# Nanobody mutations against a bacterial Cys-tRNA(Pro)/Cys-tRNA(Cys) deacylase

Target deacylase: MKDKKTHRTNATRILDGLGIKYEVLEYEVDESDLGAENVALKLGLSVSQTMKTIVLKGDKSGFFVCCLGGHREIDMKKLPEVTGDRDIETVPAERLQTLTGYVRGGVSPLGMKKKLRILVDSQILNEDSVSMSAGKRGLQLWLRPSDLVSATEGQVASFSKEKH

Starting nanobody (numbered sequentially along the chain): QVQLQESGGGLVQAGGSLKLSCTASGLTGKIKFQGWFRQIARKKREFVASIDFSSGSINYLDSVKGRFIISRDDAKNTLYLQMNSLKPEDTAVYYCAALVTGPGALSRPGHIYWGQGTQVTVSS

This is the structural model for those sequences.
């Protein structure tokens, strides 16, 4: 029995409509540190299970989204090979809300204002479950990575590297 | 009932080659992704190589790039991993994985299937 009416977001609506099982995880927002490592700490999760959702722009492909584990970073030498771009840049925080409908620290790969191409890092398939933003600071969705790929219709690719 | 059957593992000397096969049977949906993962003793399973079926994109773990070649025979529904220039650090149990989605039904979630694993041992 689900009493999540107060936690309804665009992302949960999509998952419910697809019949995908998930749990909602709530944490206290630390405005001074919105990063995936702090989210993982507050939820008692591994950083490898806590997803980052990053919006980027390629010179040929336009805006697109990368989902990857919090313990890794995007390999900017590898990513253009995956997307077919020559140059890729991150999207400034002030543009995120206009493009996605979400704010920094609350960007979900589900339920964005515009339908963007989504790349999902292959490393996440090693996890039994992962968390992603519900689209709202303080709210994470816990689900199987295969369901994340299915729900986002994302392309699975290898584009991450270990953090330095 | 989806089943992934791996074969081709074994013992080989350093510098040698092996070819792994993974045949899928019982699929009731569309393959979105196929890949090889490996588990080295006392470590978490790690990604090795993959094909994304929506884009045709092929990806490799950096340490195997140029030595391992992933390929597929669509007629046989079989995924391959040609492993050349093998090193002792490639010793692991190799797993085939397939992510399958249901055709036409939005209520069908994606599901990842794993094979039983095949041992590859590279002696020095």
């Amino acid at each position: 029995m689900k009493d999540k009416k107060t936690h309804r977001t665009n992302a949960t609506r999509i998952l419910d409509g697809l019949g995908i099982k998930y749990e909602v995880l709530e944490y206290e927002v630390d405005e001074s540190d919105l990063g995936a490592e702090n989210v993982a700490l507050k939820l008692g999760l591994s950083v490898s299970q806590t997803m980052k959702t990053i919006v980027l722009k390629g010179d040929k492909s336009g805006f697109f989204v990368c989902c990857l584990g919090g313990h890794r970073e995007i390999d900017m030498k590898k990513l253009p090979e995956v997307t077919g771009d020559r140059d890729i840049e991150t999207v400034p925080a002030e543009r995120l809300q206009t493009l996605t409908g979400y704010v920094r620290g609350g960007v979900s790969p589900l339920g964005m204002k515009k339908k963007l191409r989504i790349l999902v890092d292959s490393q996440i398939l090693n996890e039994d479950s992962v968390s992603m933003s519900a689209g709202k600071r303080g709210l994470q969705l816990w689900l199987r990575p295969s369901d994340l790929v299915s729900a986002t219709e994302g392309q699975v690719a290898s584009f991450s590297k270990e953090k330095h | 009932q989806v089943q992934l059957q791996e074969s081709g593992g074994g013992l080989v000397q350093a510098g040698g080659s092996l070819k792994l096969s993974c045949t899928a049977s019982g699929l009731t949906g569309k393959i979105k992704f196929q890949g090889w993962f490996r588990q080295i003793a006392r470590k978490k399973r790690e990604f090795v190589a993959s094909i994304d079926f929506s884009s045709g994109s092929i990806n490799y773990l950096d340490s195997v790039k140029g030595r391992f070649i992933i390929s597929r025979d669509d007629a046989k529904n079989t995924l391959y991993l040609q492993m050349n220039s093998l090193k002792p650090e490639d010793t692991a149990v190799y797993y085939c994985a397939a992510l399958v989605t249901g055709p036409g039904a939005l209520s069908r979630p994606g599901h990842i299937y794993w094979g039983q694993g095949t041992q590859v041992t590279v002696s020095s």

All structures and binding changes here are computed predictions, not laboratory measurements.

## Variant 1: Ile112 to Ala

Mutating Ile112 to Ala in the nanobody's CDR3 sharply decreases predicted affinity. Isoleucine lies against the target's Leu125, and with alanine the complex cannot be modelled reliably. A methyl group is probably too small to maintain this hydrophobic contact. The starting design remains the reference.

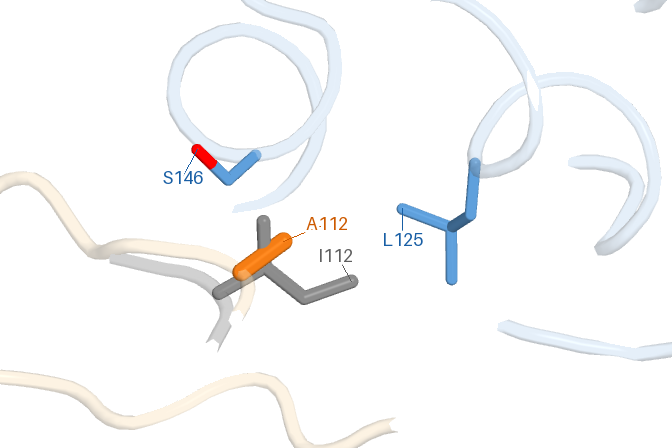
Ile112 to Ala beside Leu125 and Ser146, with the old side chain gray, the new one orange and target residues blue. Each close-up shows one of several predicted models, with close polar atoms joined by dashes; the text counts only contacts that most of the models share.

## Variant 2: Pro109 to Thr

With Pro109 to Thr in CDR3, predicted affinity is much higher. Proline rests on the target's Ile20, whereas threonine only grazes it and its surroundings. New contacts appear elsewhere: the nanobody's Leu99, Thr101 and Arg108 meet the target's Leu125, Ser150 and Leu18, respectively. Removing the rigid ring may let the loop settle more closely. This variant becomes the reference.

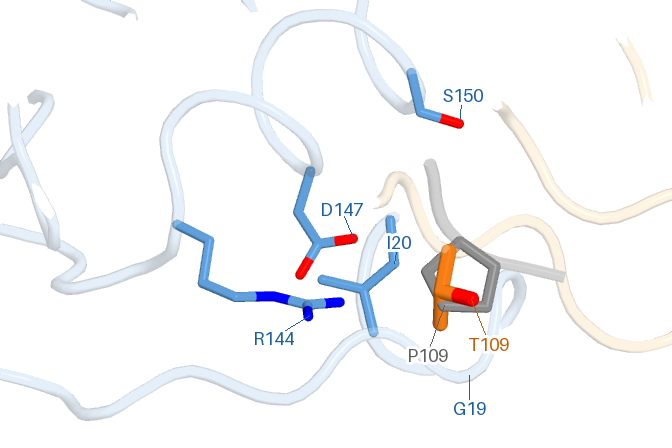
Pro109 to Thr among target residues Gly19, Ile20, Arg144, Asp147 and Ser150.

## Variant 3: Asp52 to Asn

Changing Asp52 to Asn in CDR2 gives a variant that ranks far worse. Aspartate sits against the target's Gln155 and hydrogen-bonds to the backbone of its Val156. Asparagine is similar in size but neutral, and it yields no dependable model of the complex, so the charge may matter. Asp52 stays.

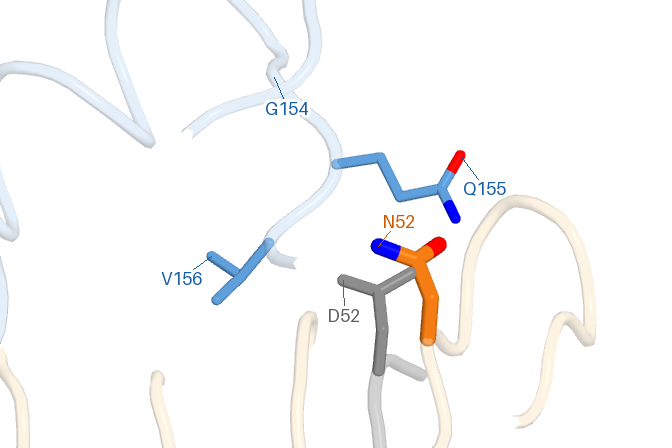
Asp52 to Asn near target residues Gly154, Gln155 and Val156.

## Variant 4: Gly104 to Ser

Gly104 to Ser, in CDR3, increases predicted affinity. Neither residue touches the target consistently, so contacts do not explain the gain. Serine allows fewer backbone conformations than glycine and might steady the loop. Ser104 joins Thr109 in the reference.

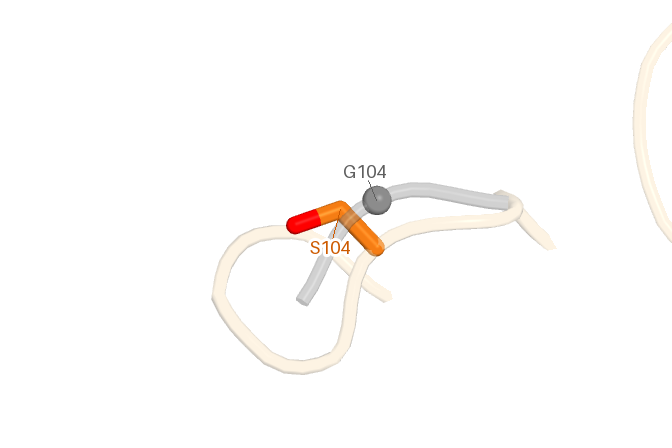
Gly104 to Ser, with no target residue close enough to be drawn.

## Variant 5: Asp52 to Asn

On the reference carrying Ser104, Asp52 to Asn is expected to make a much weaker binder. Asparagine still meets the target's Gln155 but loses the hydrogen bond to its Val156. The nanobody's Ser55 and Asn59 also release the target's Gln155 and Ser158, although framework Phe37 gains contact with the target's Leu125. Aspartate seems to help position CDR2 as a whole, and it is retained.

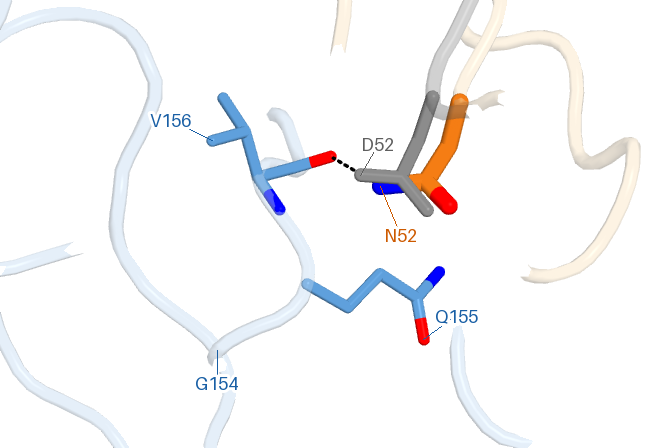
Asp52 to Asn alongside the target's Gly154, Gln155 and Val156.

## Variant 6: His111 to Ser

His111 to Ser in CDR3 leaves predicted affinity essentially unchanged. Histidine hydrogen-bonds to the target's Arg144, while the shorter serine only brushes Arg144 and Ser146. That bond apparently contributes little. The reference keeps histidine.

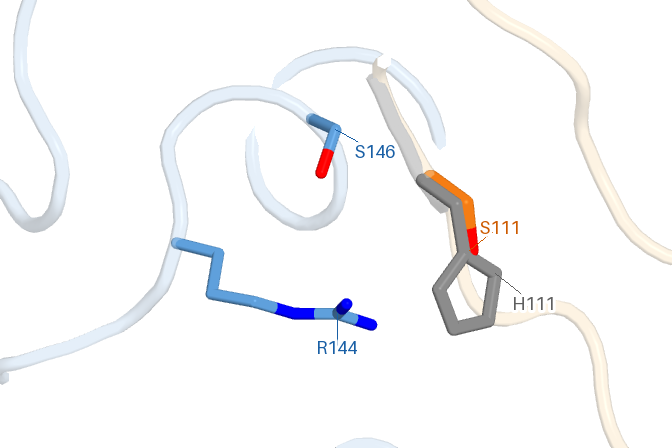
His111 to Ser near target residues Arg144 and Ser146.

## Variant 7: Ser57 to Tyr

The CDR2 mutation Ser57 to Tyr ranks about level with the reference. Serine's hydrogen bond to the target's Gln155 gives way to tyrosine packing against the target's Val82. The polar and nonpolar contacts may be of similar value. Tyrosine is not adopted.

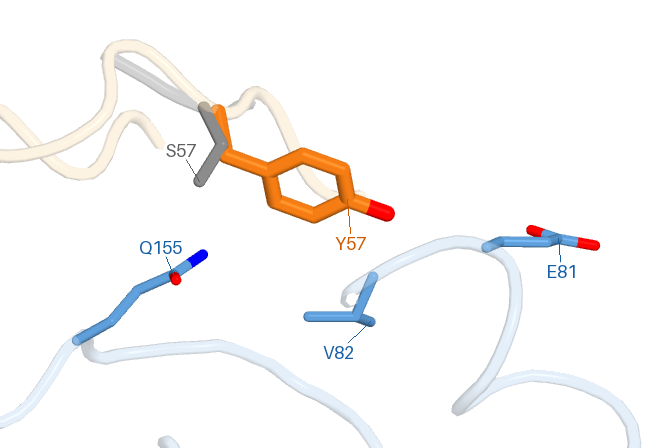
Ser57 to Tyr with the target's Glu81, Val82 and Gln155.

## Variant 8: Asn59 to Leu

Replacing Asn59 with Leu in CDR2 makes little difference to predicted affinity. Leucine keeps contact with the target's Ala157 and reaches its Val82, but cannot make asparagine's hydrogen bond to the target's Ser158 backbone. Framework contacts rearrange, and the nanobody's Asp52 loses its bond to the target's Val156. Gains and losses appear to cancel, and Asn59 stays.

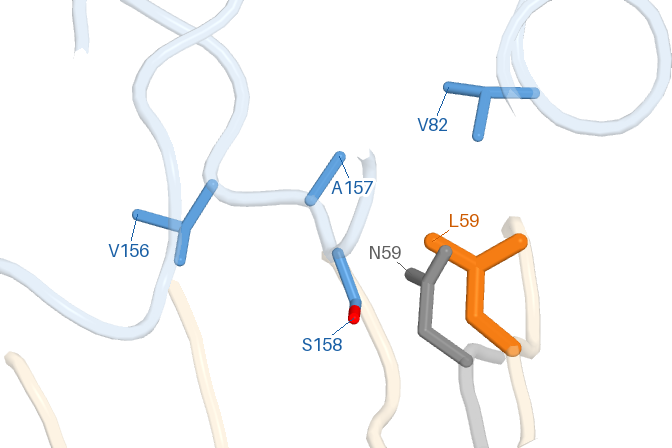
Asn59 to Leu among target residues Val82, Val156, Ala157 and Ser158.

## Variant 9: Ser107 to Val

Predicted affinity holds steady with Ser107 to Val in CDR3. Both side chains only skim the target's Leu18, so valine probably buries too little surface to benefit from being hydrophobic. The reference is unchanged.

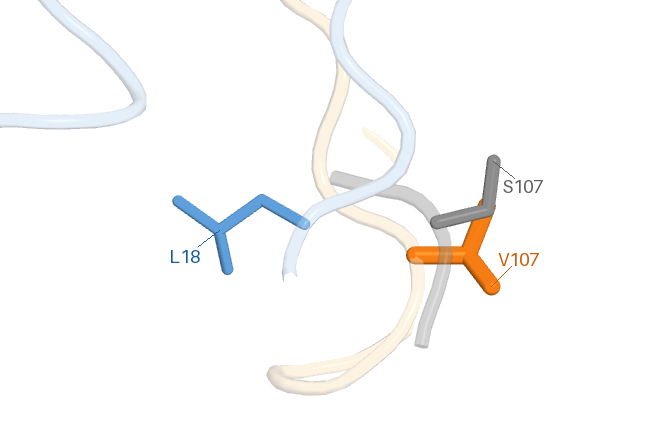
Ser107 to Val beside the target's Leu18.

## Variant 10: Thr101 to Ile and Ala105 to Pro

Together, Thr101 to Ile and Ala105 to Pro in CDR3 give higher predicted affinity. Isoleucine lies against the target's Ser150, as threonine does, and proline, like alanine, just touches the target's Gly17 and Leu18. The nanobody's Thr109 eases away from the target's Ile20. These contacts offer no clear explanation. A larger nonpolar surface or a stiffer loop could contribute, but neither mutation can be credited alone. Both enter the reference.

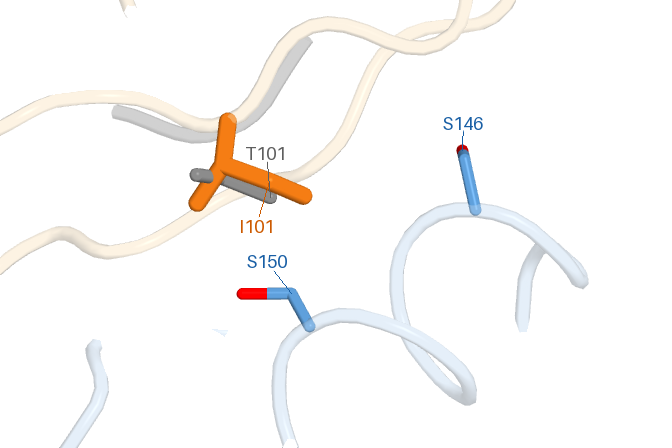
Thr101 to Ile near target residues Ser146 and Ser150.

## Variant 11: Gly110 to Asn

Gly110 to Asn in CDR3 lowers predicted affinity greatly. Glycine's backbone hydrogen-bonds to the target's Arg144, Ser146 and Asp147, and asparagine loses the bond to Asp147. The nanobody's Asn59, Leu99 and Arg108 also give up interactions with the target's Ser158, Leu125 and Leu18, respectively. A backbone that approaches so closely probably leaves little room for a side chain. Glycine is kept.

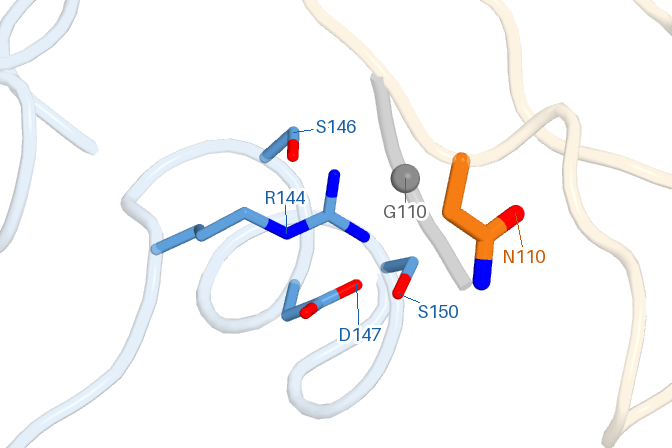
Gly110 to Asn among the target's Arg144, Ser146, Asp147 and Ser150.

## Variant 12: Gly110 to Asp

The Gly110 to Asp variant ranks far worse than the reference. Aspartate presses against the target's Ser150, and its backbone stays bonded only to the target's Ser146. In CDR2, Asp52 and Ser55 lose their hold on the target strand at Gln155 and Val156. Repulsion from the target's Asp147 could contribute, but neutral asparagine is also costly, so crowding or backbone strain is the likelier shared cause. Gly110 remains.

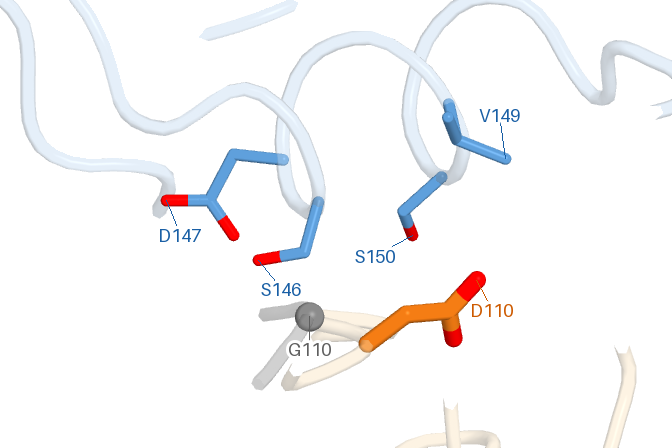
Gly110 to Asp near target residues Ser146, Asp147, Val149 and Ser150.

## Variant 13: Ile101 to Met

With Ile101 to Met in CDR3, predicted affinity decreases. Both residues rest on the target's Ser150, so the contacts do not account for the difference. Flexible methionine may support the loop less well than a side chain branched close to the backbone. Isoleucine stays.

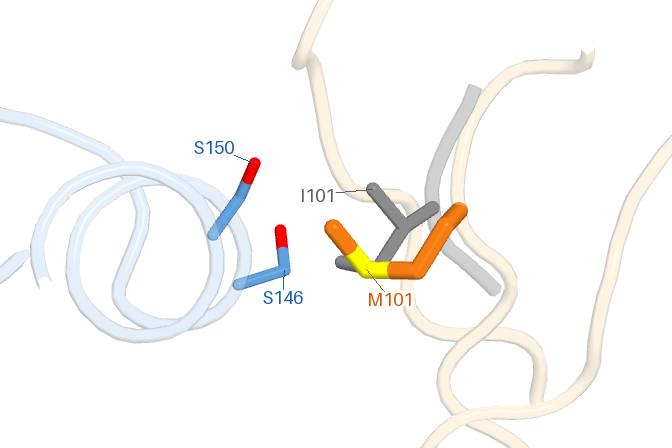
Ile101 to Met beside the target's Ser146 and Ser150.

## Variant 14: Ile101 to Pro

Ile101 to Pro is expected to give a weaker binder. Isoleucine's contact with the target's Ser150 disappears. The nanobody's Ser107 and Arg108 pick up the target's Gly19 and Ala151, but its Leu99 leaves the target's Leu125, and Lys32 in CDR1 detaches from the target's Val149 and Gly154. Proline's constrained backbone may reshape CDR3 at the expense of these contacts. It is not carried forward.

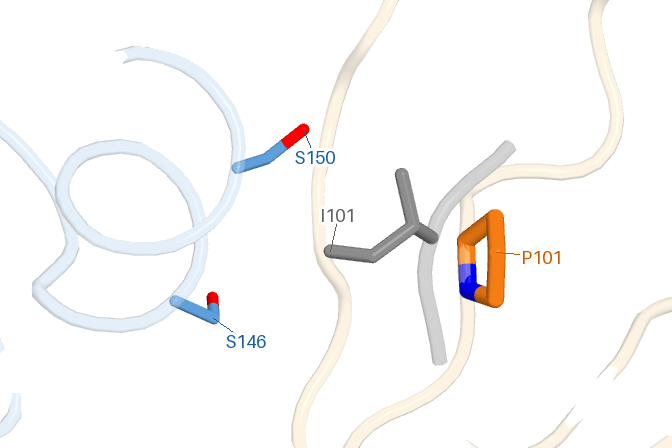
Ile101 to Pro near target residues Ser146 and Ser150.

## Variant 15: Ser55 to Arg and Ile101 to Met

Combining Ser55 to Arg in CDR2 with Ile101 to Met in CDR3 results in lower predicted affinity. Arginine keeps serine's contact with the target's Gln155 but also meets the target's Arg117, bringing two positive charges together. Methionine stays on the target's Ser150, while the nanobody's Asn59 and Leu99 lose the target's Ser158 and Leu125. Since Met101 ranks worse by itself, the drop cannot be assigned to charge repulsion. Neither mutation is kept.

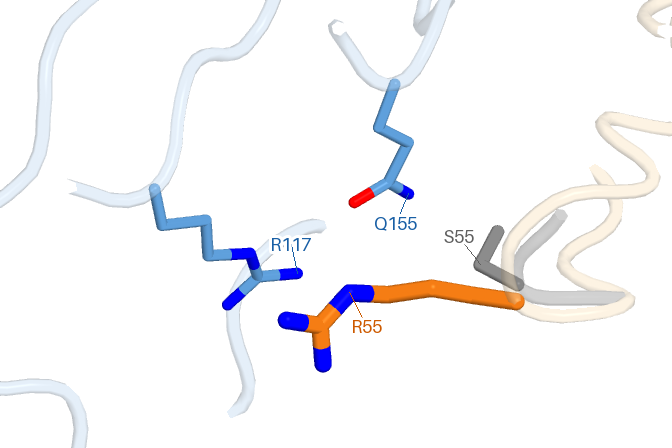
Ser55 to Arg with the target's Arg117 and Gln155.

## Variant 16: Asp52 to Asn

In the reference carrying Ile101 and Pro105, Asp52 to Asn decreases predicted affinity, though less steeply than before. Here asparagine preserves the hydrogen bond to the target's Val156, yet both it and the nanobody's Ser55 lose contact with the target's Gln155. That bond alone therefore does not explain the preference for aspartate, whose charge may help organize CDR2. Asp52 is retained.

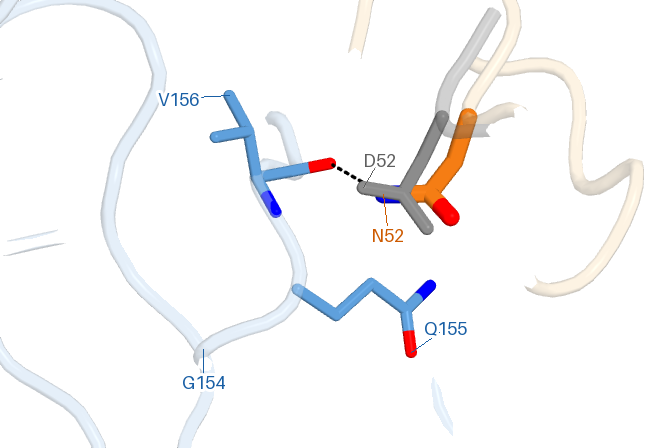
Asp52 to Asn next to target residues Gly154, Gln155 and Val156.

## Variant 17: Thr109 to Glu

Thr109 to Glu in CDR3 ranks about the same as the reference. Both make only glancing contacts, and glutamate forms no salt bridge with the target's nearby Lys21 or Arg144. This tolerance suggests that the earlier gain comes more from removing proline than from adding threonine. Thr109 stays.

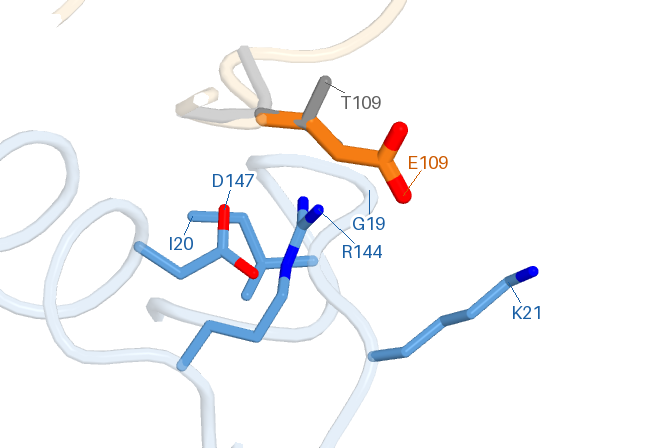
Thr109 to Glu among the target's Gly19, Ile20, Lys21, Arg144 and Asp147.

## Variant 18: Leu106 to Gln

Leu106 to Gln in CDR3 has no appreciable effect on predicted affinity. Either residue lightly brushes the target's Gly17, Leu18 and Gly19, so polarity seems to matter little at this edge. The reference stands.

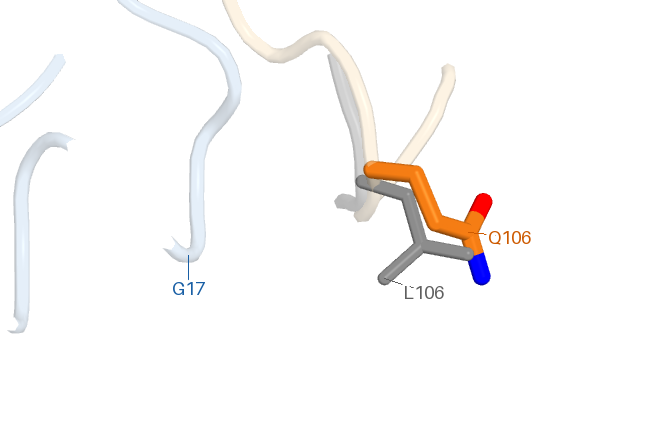
Leu106 to Gln near the target's Gly17.

## The final design

Variant 10 is the best design overall. It carries Thr101 to Ile, Gly104 to Ser, Ala105 to Pro and Pro109 to Thr, all in CDR3. Its interface is modelled with confidence, and its predicted affinity is far higher than that of the starting nanobody.

Final sequence: QVQLQESGGGLVQAGGSLKLSCTASGLTGKIKFQGWFRQIARKKREFVASIDFSSGSINYLDSVKGRFIISRDDAKNTLYLQMNSLKPEDTAVYYCAALVIGPSPLSRTGHIYWGQGTQVTVSS

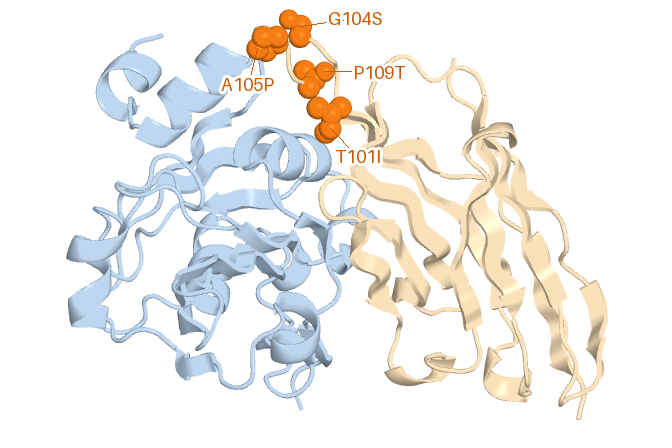
The whole final complex, with the target pale blue, the nanobody pale orange and the side chains that differ from the start as orange spheres.

## What this target wants from a binder

The predictions favor hydrophobic cover over the target's Leu125, supplied by the nanobody's Phe33, Leu99 and Ile112. They also favor glycine at binder position 110, whose backbone bonds to the target's Arg144, Ser146 and Asp147, and aspartate at 52, facing the target strand at Gln155 and Val156. At binder position 101, against the target's Ser150, isoleucine is preferred to methionine or proline.

CDR3 shape appears to matter as well: the predictions favor threonine or glutamate at 109, serine at 104, and Ile101 together with Pro105. In the final model, the nanobody's Arg108 grips the target's Leu18, Ser150 and Glu153, while framework Lys44, Asp62 and Lys65 form salt bridges with the target's Glu127, Lys78 and Glu81, respectively. These residues are never mutated, so their individual value is unknown.

Binder positions 57, 59, 106, 107 and 111 tolerate the substitutions tried. The predictions argue against shrinking Ile112, adding a side chain at 110, replacing Asp52 with its neutral amide, or placing proline at 101 or 109.